Scientist: The target is an ArnR1-like winged helix-turn-helix domain-containing protein from Thermococcaceae, possibly just one domain of it.

Target sequence: MRRSKVEIIADILRSTNGTGATKTQIVYRANLNFKLATGYIRYLLKKGYLVEVVENNRRVYKATDKGQAFLREFFTIARELDDILSIENAV

Starting binder: NNKFAKIIQELEDRLWEVFAKGVEIPTEVEELMFQLLRALENGYSEKYIEYLIKEFEEKLKILEKKIQ

In silico complex, binder last:
């Protein structure tokens, strides 16, 4: 099932939880490809959802406070929708 | 300090360089890299990780020839 852009953004941000993630780790963890990941990461950096930091001579990405707030709102909405949609699947 | 960490980082850097030069990365090559990372994260045997490194590097060398 194909994810919406909002779901992809949430998956990317979540993939950086904890110690952050390199670009390759984002591709793998968020189930993307190199082309899609490049576009989304560029967008998220520009909008202030991600930051790039250098740790141990590696470039890693971390969610900003703005990115973390997005994740909280995303999961709140997703939970509300899941409750609604579960009525359709209650058998 | 995994014994494979340095070589895998080098392979990742080489793959991203190939992509940056405009070479299309085949799905099978992406999947090999994902298998390698998954094997490291889940503590697979060293023999299996060495096998994946060898398979991936062979594919990577083919792609690198397209840069030239």
């Amino acid at each position: 099932m194909r994810r919406s852009k909002v779901e992809i953004i949430a998956d990317i941000l979540r993939s950086t939880n904890g110690t952050g993630a390199t670009k390759t780790q984002i591709v793998y963890r968020a189930n993307l490809n190199f082309k899609l990941a490049t576009g989304y990461i560029r967008y998220l950096l520009k909008k202030g959802y991600l930051v790039e930091v250098v740790e141990n001579n590696r470039r890693v990405y971390k969610a900003t406070d703005k990115g973390q707030a997005f994740l909280r709102e995303f999961f709140t909405i997703a939970r509300e929708l899941d409750d609604i949609l579960s009525i359709e699947n209650a058998v | 300090n995994n014994k494979f960490a340095k070589i895998i980082q080098e392979l990742e850097d080489r793959l991203w360089e190939v992509f940056a030069k405009g070479v299309e990365i085949p799905t099978e090559v992406e999947e090999l890299m994902f298998q390698l990372l998954r094997a490291l994260e889940n503590g697979y045997s060293e023999k299996y990780i060495e096998y994946l490194i060898k398979e991936f590097e062979e594919k990577l060398k083919i792609l690198e020839k397209k840069i030239q």

Colleague: All structures and outcomes here are computed predictions, and none has been confirmed by experiment.

Scientist: What does E41Q, in the binder's second helix, do?

Colleague: The starting design has no reliable placement on the target, so E41 has no known partners. The mutant is expected to be a weaker binder. It removes a negative charge, but its placement is also uncertain, and the start remains the best design so far.

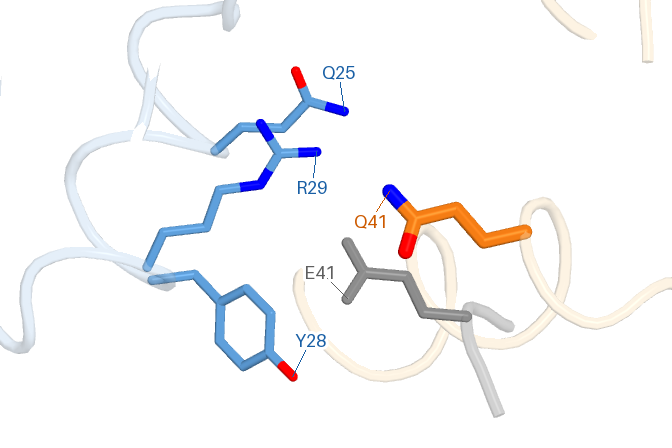
E41Q near target Q25, Y28 and R29, with the old side chain gray, the new one orange and target residues blue. Each close-up shows one of several predicted models, with close polar atoms joined by dashes; some don't hold up in repeat predictions, and the text doesn't count them.

Scientist: And E12S, in the first helix?

Colleague: E12 has no assignable contacts either. Shortening it to serine is expected to give a weaker binder, again without a trustworthy pose to explain why.

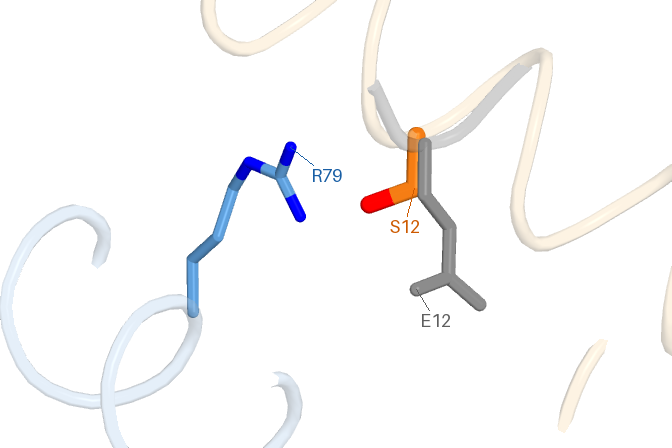
E12S near target R79, with the old binder laid onto the new pose.

Scientist: What about Q9F, F19V and E30H together?

Colleague: These span both helices, at positions with unknown partners. Predicted binding is about the same, and the docking stays unresolved. The edits could be neutral or could offset one another, and they are not kept.

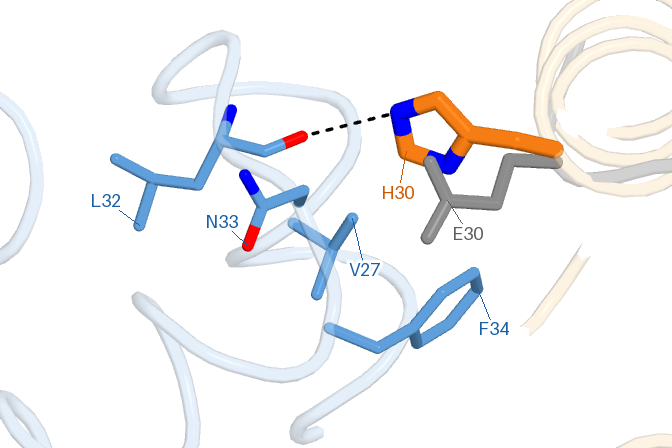
E30H near target V27, L32, N33 and F34.

Scientist: Suppose the first helix takes W16R.

Colleague: That trades a broad aromatic ring, its contacts undefined, for a flexible positive charge. The mutant is expected to be a weaker binder, with no dependable interface to interpret.

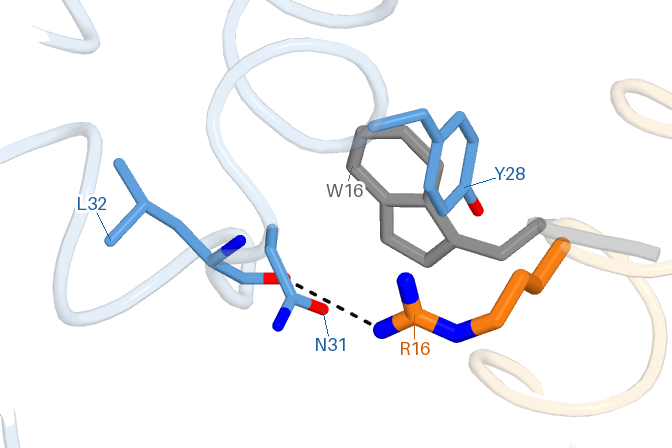
W16R near target Y28, N31 and L32, with the old binder laid onto the new pose.

Scientist: How do E30I, M33Q and E41N fare?

Colleague: All lie on the second helix, with no established contacts. A weaker binder is expected. The pose is still doubtful, and no single edit can be blamed.

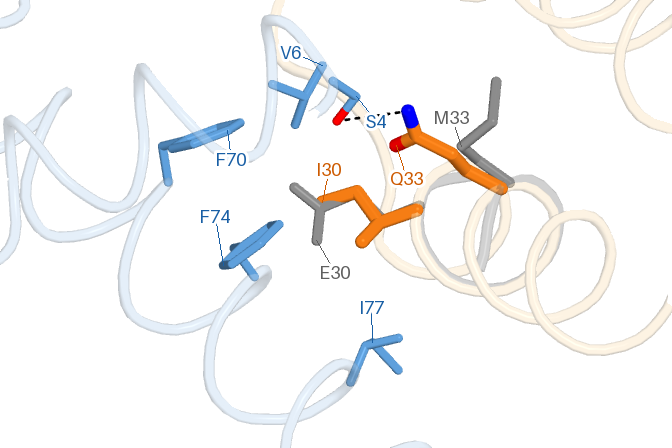
E30I and M33Q near target S4, V6, F70, F74 and I77, with the old binder laid onto the new pose.

Scientist: What about F34K on that helix?

Colleague: The binder's F34 has no defined partners. With lysine there, the mutant is expected to be a stronger binder and becomes the best design so far. A credible pose emerges, with K34 lying against target V27 and Y28 and hydrogen bonding to the backbone of target L32. Lysine probably suits this spot because its carbon chain can cover nonpolar surface while its tip donates a hydrogen bond, which phenylalanine cannot do.

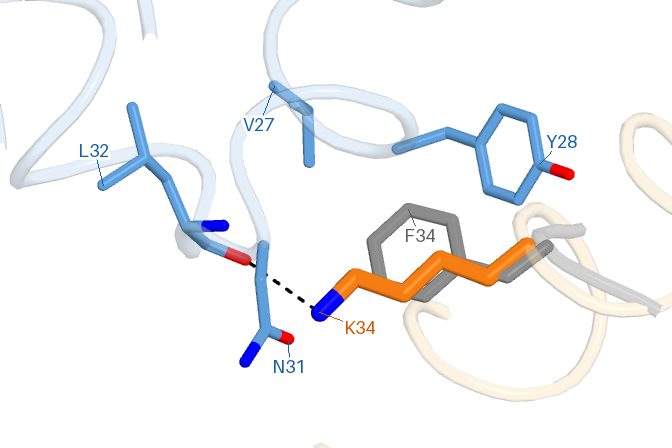
F34K with target V27, Y28, N31 and L32.

Scientist: From there, what do Q9N, E30R and K34M do?

Colleague: Besides those K34 contacts, binder Q9 touches target R58 and bonds to the backbone of target N57. Binder E30 rests against target N33 and F34, bonding to the latter's backbone.

This mutant is expected to be a weaker binder. N9 bonds to target R58, R30 meets target V27 and F34, and M34 stays against target V27 and Y28, but all the backbone bonds I mentioned disappear. Binder I25 and L37 gain contacts while M33 and E41 lose some. The missing bonds may be the cost, though the edits cannot be separated.

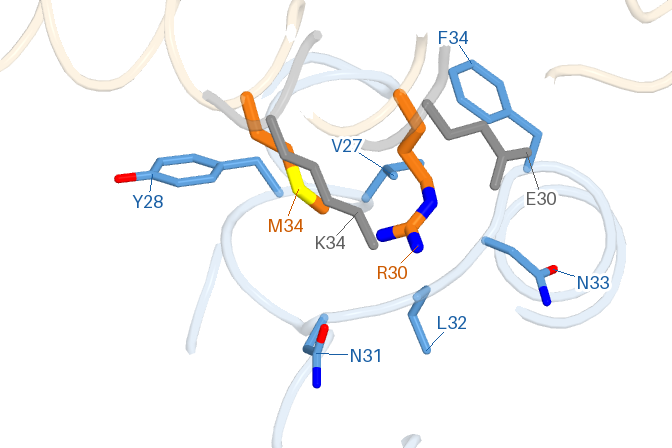
K34M and E30R with target V27, Y28, N31, L32, N33 and F34.

Scientist: And E30Q, M33F and L37K?

Colleague: E30 holds that backbone bond, binder M33 touches target T24, V27 and F34, and binder L37 touches target T24 and Y28. The mutant is expected to be a far weaker binder, and it no longer docks convincingly. A bulky ring or a new charge might disrupt this close packing, but E30Q could also contribute.

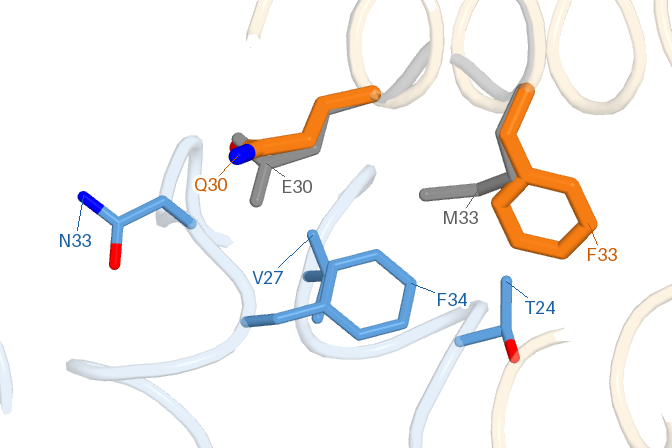
E30Q and M33F with target T24, V27, N33 and F34, the mutant laid onto the earlier design's pose.

Scientist: What if the only edit is M33V?

Colleague: That shortens the side chain reaching target T24, V27 and F34. A far stronger binder is expected, so V33 joins K34 in the best design so far. Yet valine only grazes target T24. Perhaps the smaller residue lets the surrounding side chains settle closer: binder K34 now also hydrogen bonds to target N31.

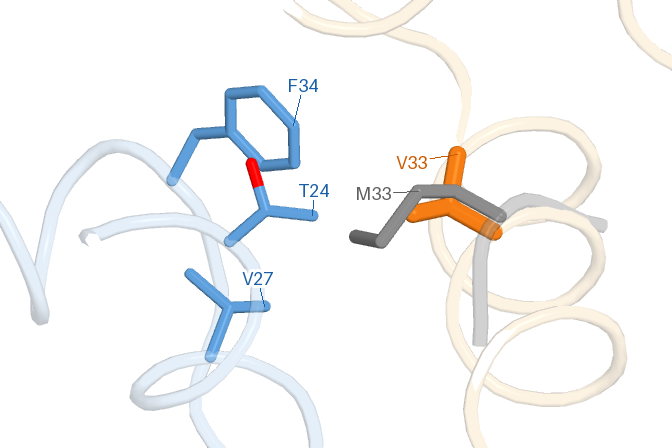
M33V with target T24, V27 and F34.

Scientist: How does R38I fare on that background?

Colleague: Binder R38 leans on target Y28. The mutant is expected to be a far weaker binder. Isoleucine still touches the ring, but binder E30 loses its backbone bond, and K34 loses both target V27 and the bond to N31. Arginine's long, flexible side chain may support an alignment that a short, branched one cannot.

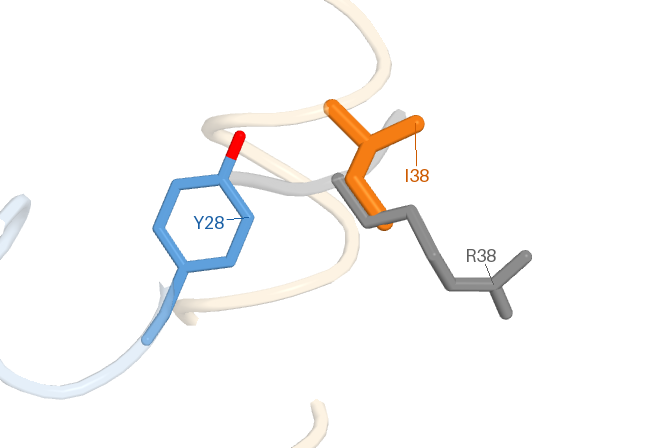
R38I with target Y28.

Scientist: What about L15E, K34M and R38L?

Colleague: Binder L15 touches target F34, R38 touches target Y28, and K34 lies along target V27 and Y28, bonding to N31 and L32. Here a far weaker binder is expected, with no reliable pose. Putting a charge beside a hydrophobic ring, removing lysine's bonds and replacing the arginine are all plausible causes.

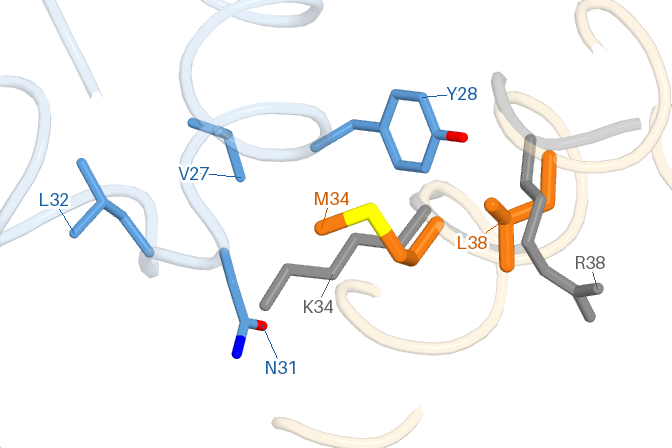
K34M and R38L with target V27, Y28, N31 and L32, the mutant laid onto the earlier design's pose.

Scientist: And E12F?

Colleague: Binder E12 sits against target T24 and forms a salt bridge with target R58. The mutant is expected to be a far weaker binder, and its placement becomes uncertain. Since serine also fared worse, this polar site probably favors glutamate's combination of reach and charge.

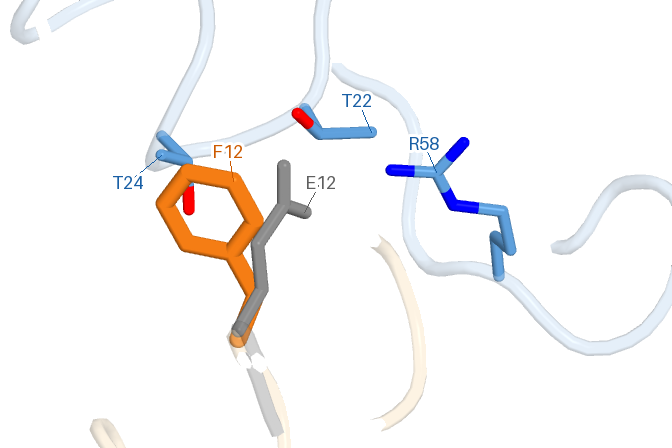
E12F with target T22, T24 and R58, the mutant laid onto the earlier design's pose.

Scientist: What does E30Q do alone?

Colleague: Binder E30 contacts target N33 and F34, including the backbone bond. Swapping its acid for an amide is expected to make a far weaker binder. Glutamine keeps the same contacts, so they don't explain the drop.

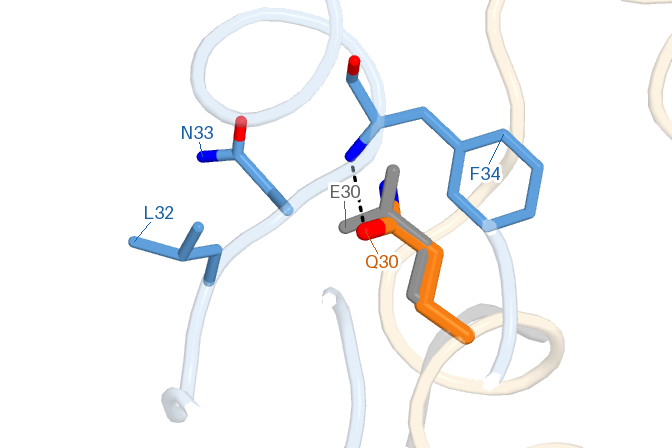
E30Q with target L32, N33 and F34.

Scientist: And L37V?

Colleague: Binder L37 now touches target T24, Q25 and Y28. The mutant is expected to bind about equally well, and leucine stays. Valine gives up T24 but retains Q25 and Y28, suggesting that the extra reach matters little.

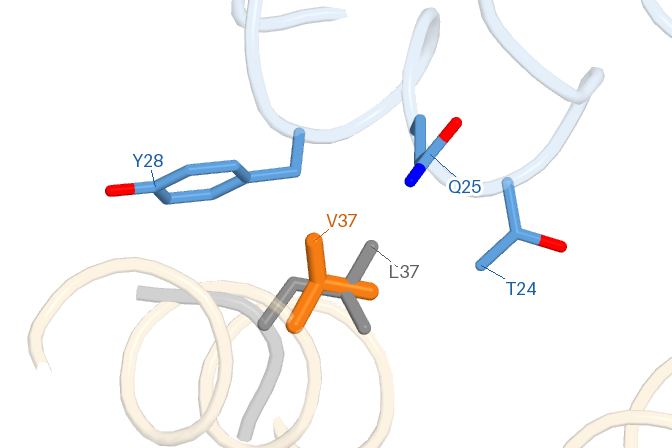
L37V with target T24, Q25 and Y28.

Scientist: What happens with W16L?

Colleague: Binder W16 spreads across target K23, V27 and F34 and hydrogen bonds to target T24. A far weaker binder is expected, and the docking loses definition. Leucine is hydrophobic but smaller, and its side chain cannot donate a hydrogen bond. Given the arginine result too, the site seems to need tryptophan's broad ring and polar NH together.

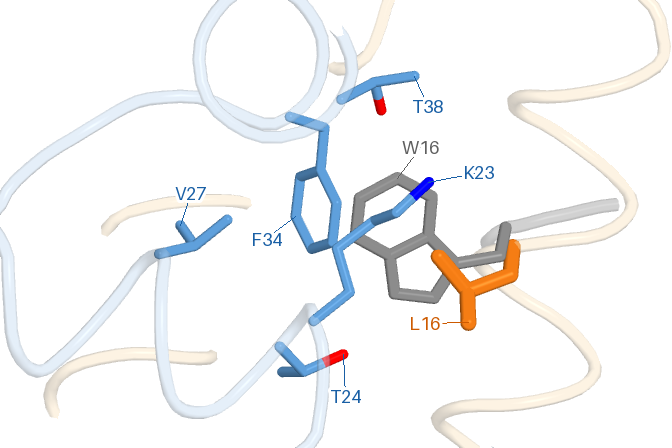
W16L with target K23, T24, V27, F34 and T38.

Scientist: How about E30Q, L36T and L37V together?

Colleague: E30 and L37 have the contacts just described, while binder L36 has no consistent contact with the target. This mutant is expected to be a stronger binder, and all three edits are kept. Q30 preserves glutamate's contacts, V37 touches target Q25 and Y28, and T36 still has no steady partner. The contacts don't explain the gain. E30Q alone was very unfavorable and L37V neutral, so the edits appear to depend on context, and L36T never appears alone.

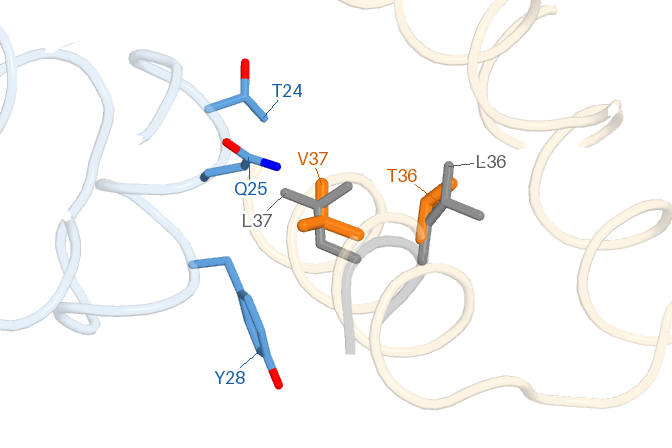
L37V and L36T with target T24, Q25 and Y28.

Scientist: Which design is best overall?

Colleague: That one, carrying E30Q, M33V, F34K, L36T and L37V. It has a confidently predicted interface and is expected to be a far stronger binder than the start.

Final binder: NNKFAKIIQELEDRLWEVFAKGVEIPTEVQELVKQTVRALENGYSEKYIEYLIKEFEEKLKILEKKIQ

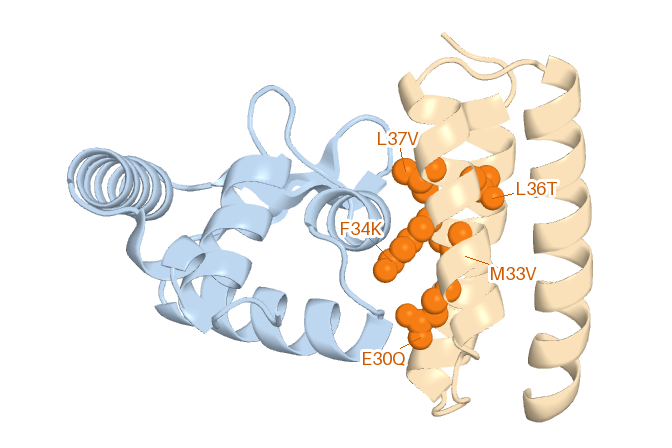
The whole final complex, with the target pale blue, the binder pale orange and side chains that differ from the start as orange spheres.

Scientist: So what does this target want from a binder?

Colleague: The predictions favor two helices covering target T24, V27, Y28 and F34, with hydrogen bonds around that patch. On the binder's first helix, they favor tryptophan at 16 and glutamate at 12, both bonding to target T24. Hydrophobic L15 and F19 cover target F34, and Q9 meets target R58, though none of these is probed alone.

On the second helix, they favor lysine at 34 to reach target N31 and the L32 backbone, a small valine at 33, and arginine at 38 against target Y28. Leucine or valine fits at 37, and glutamate at 41 pairs with target R29. Position 30 needs a hydrogen-bonding partner for the target's F34 backbone, with glutamine favored only alongside T36 and V37.

They disfavor long or bulky residues at 33, shrinking W16, and replacing E12, K34 or R38 with hydrophobic side chains, even where the replacement still touches the target.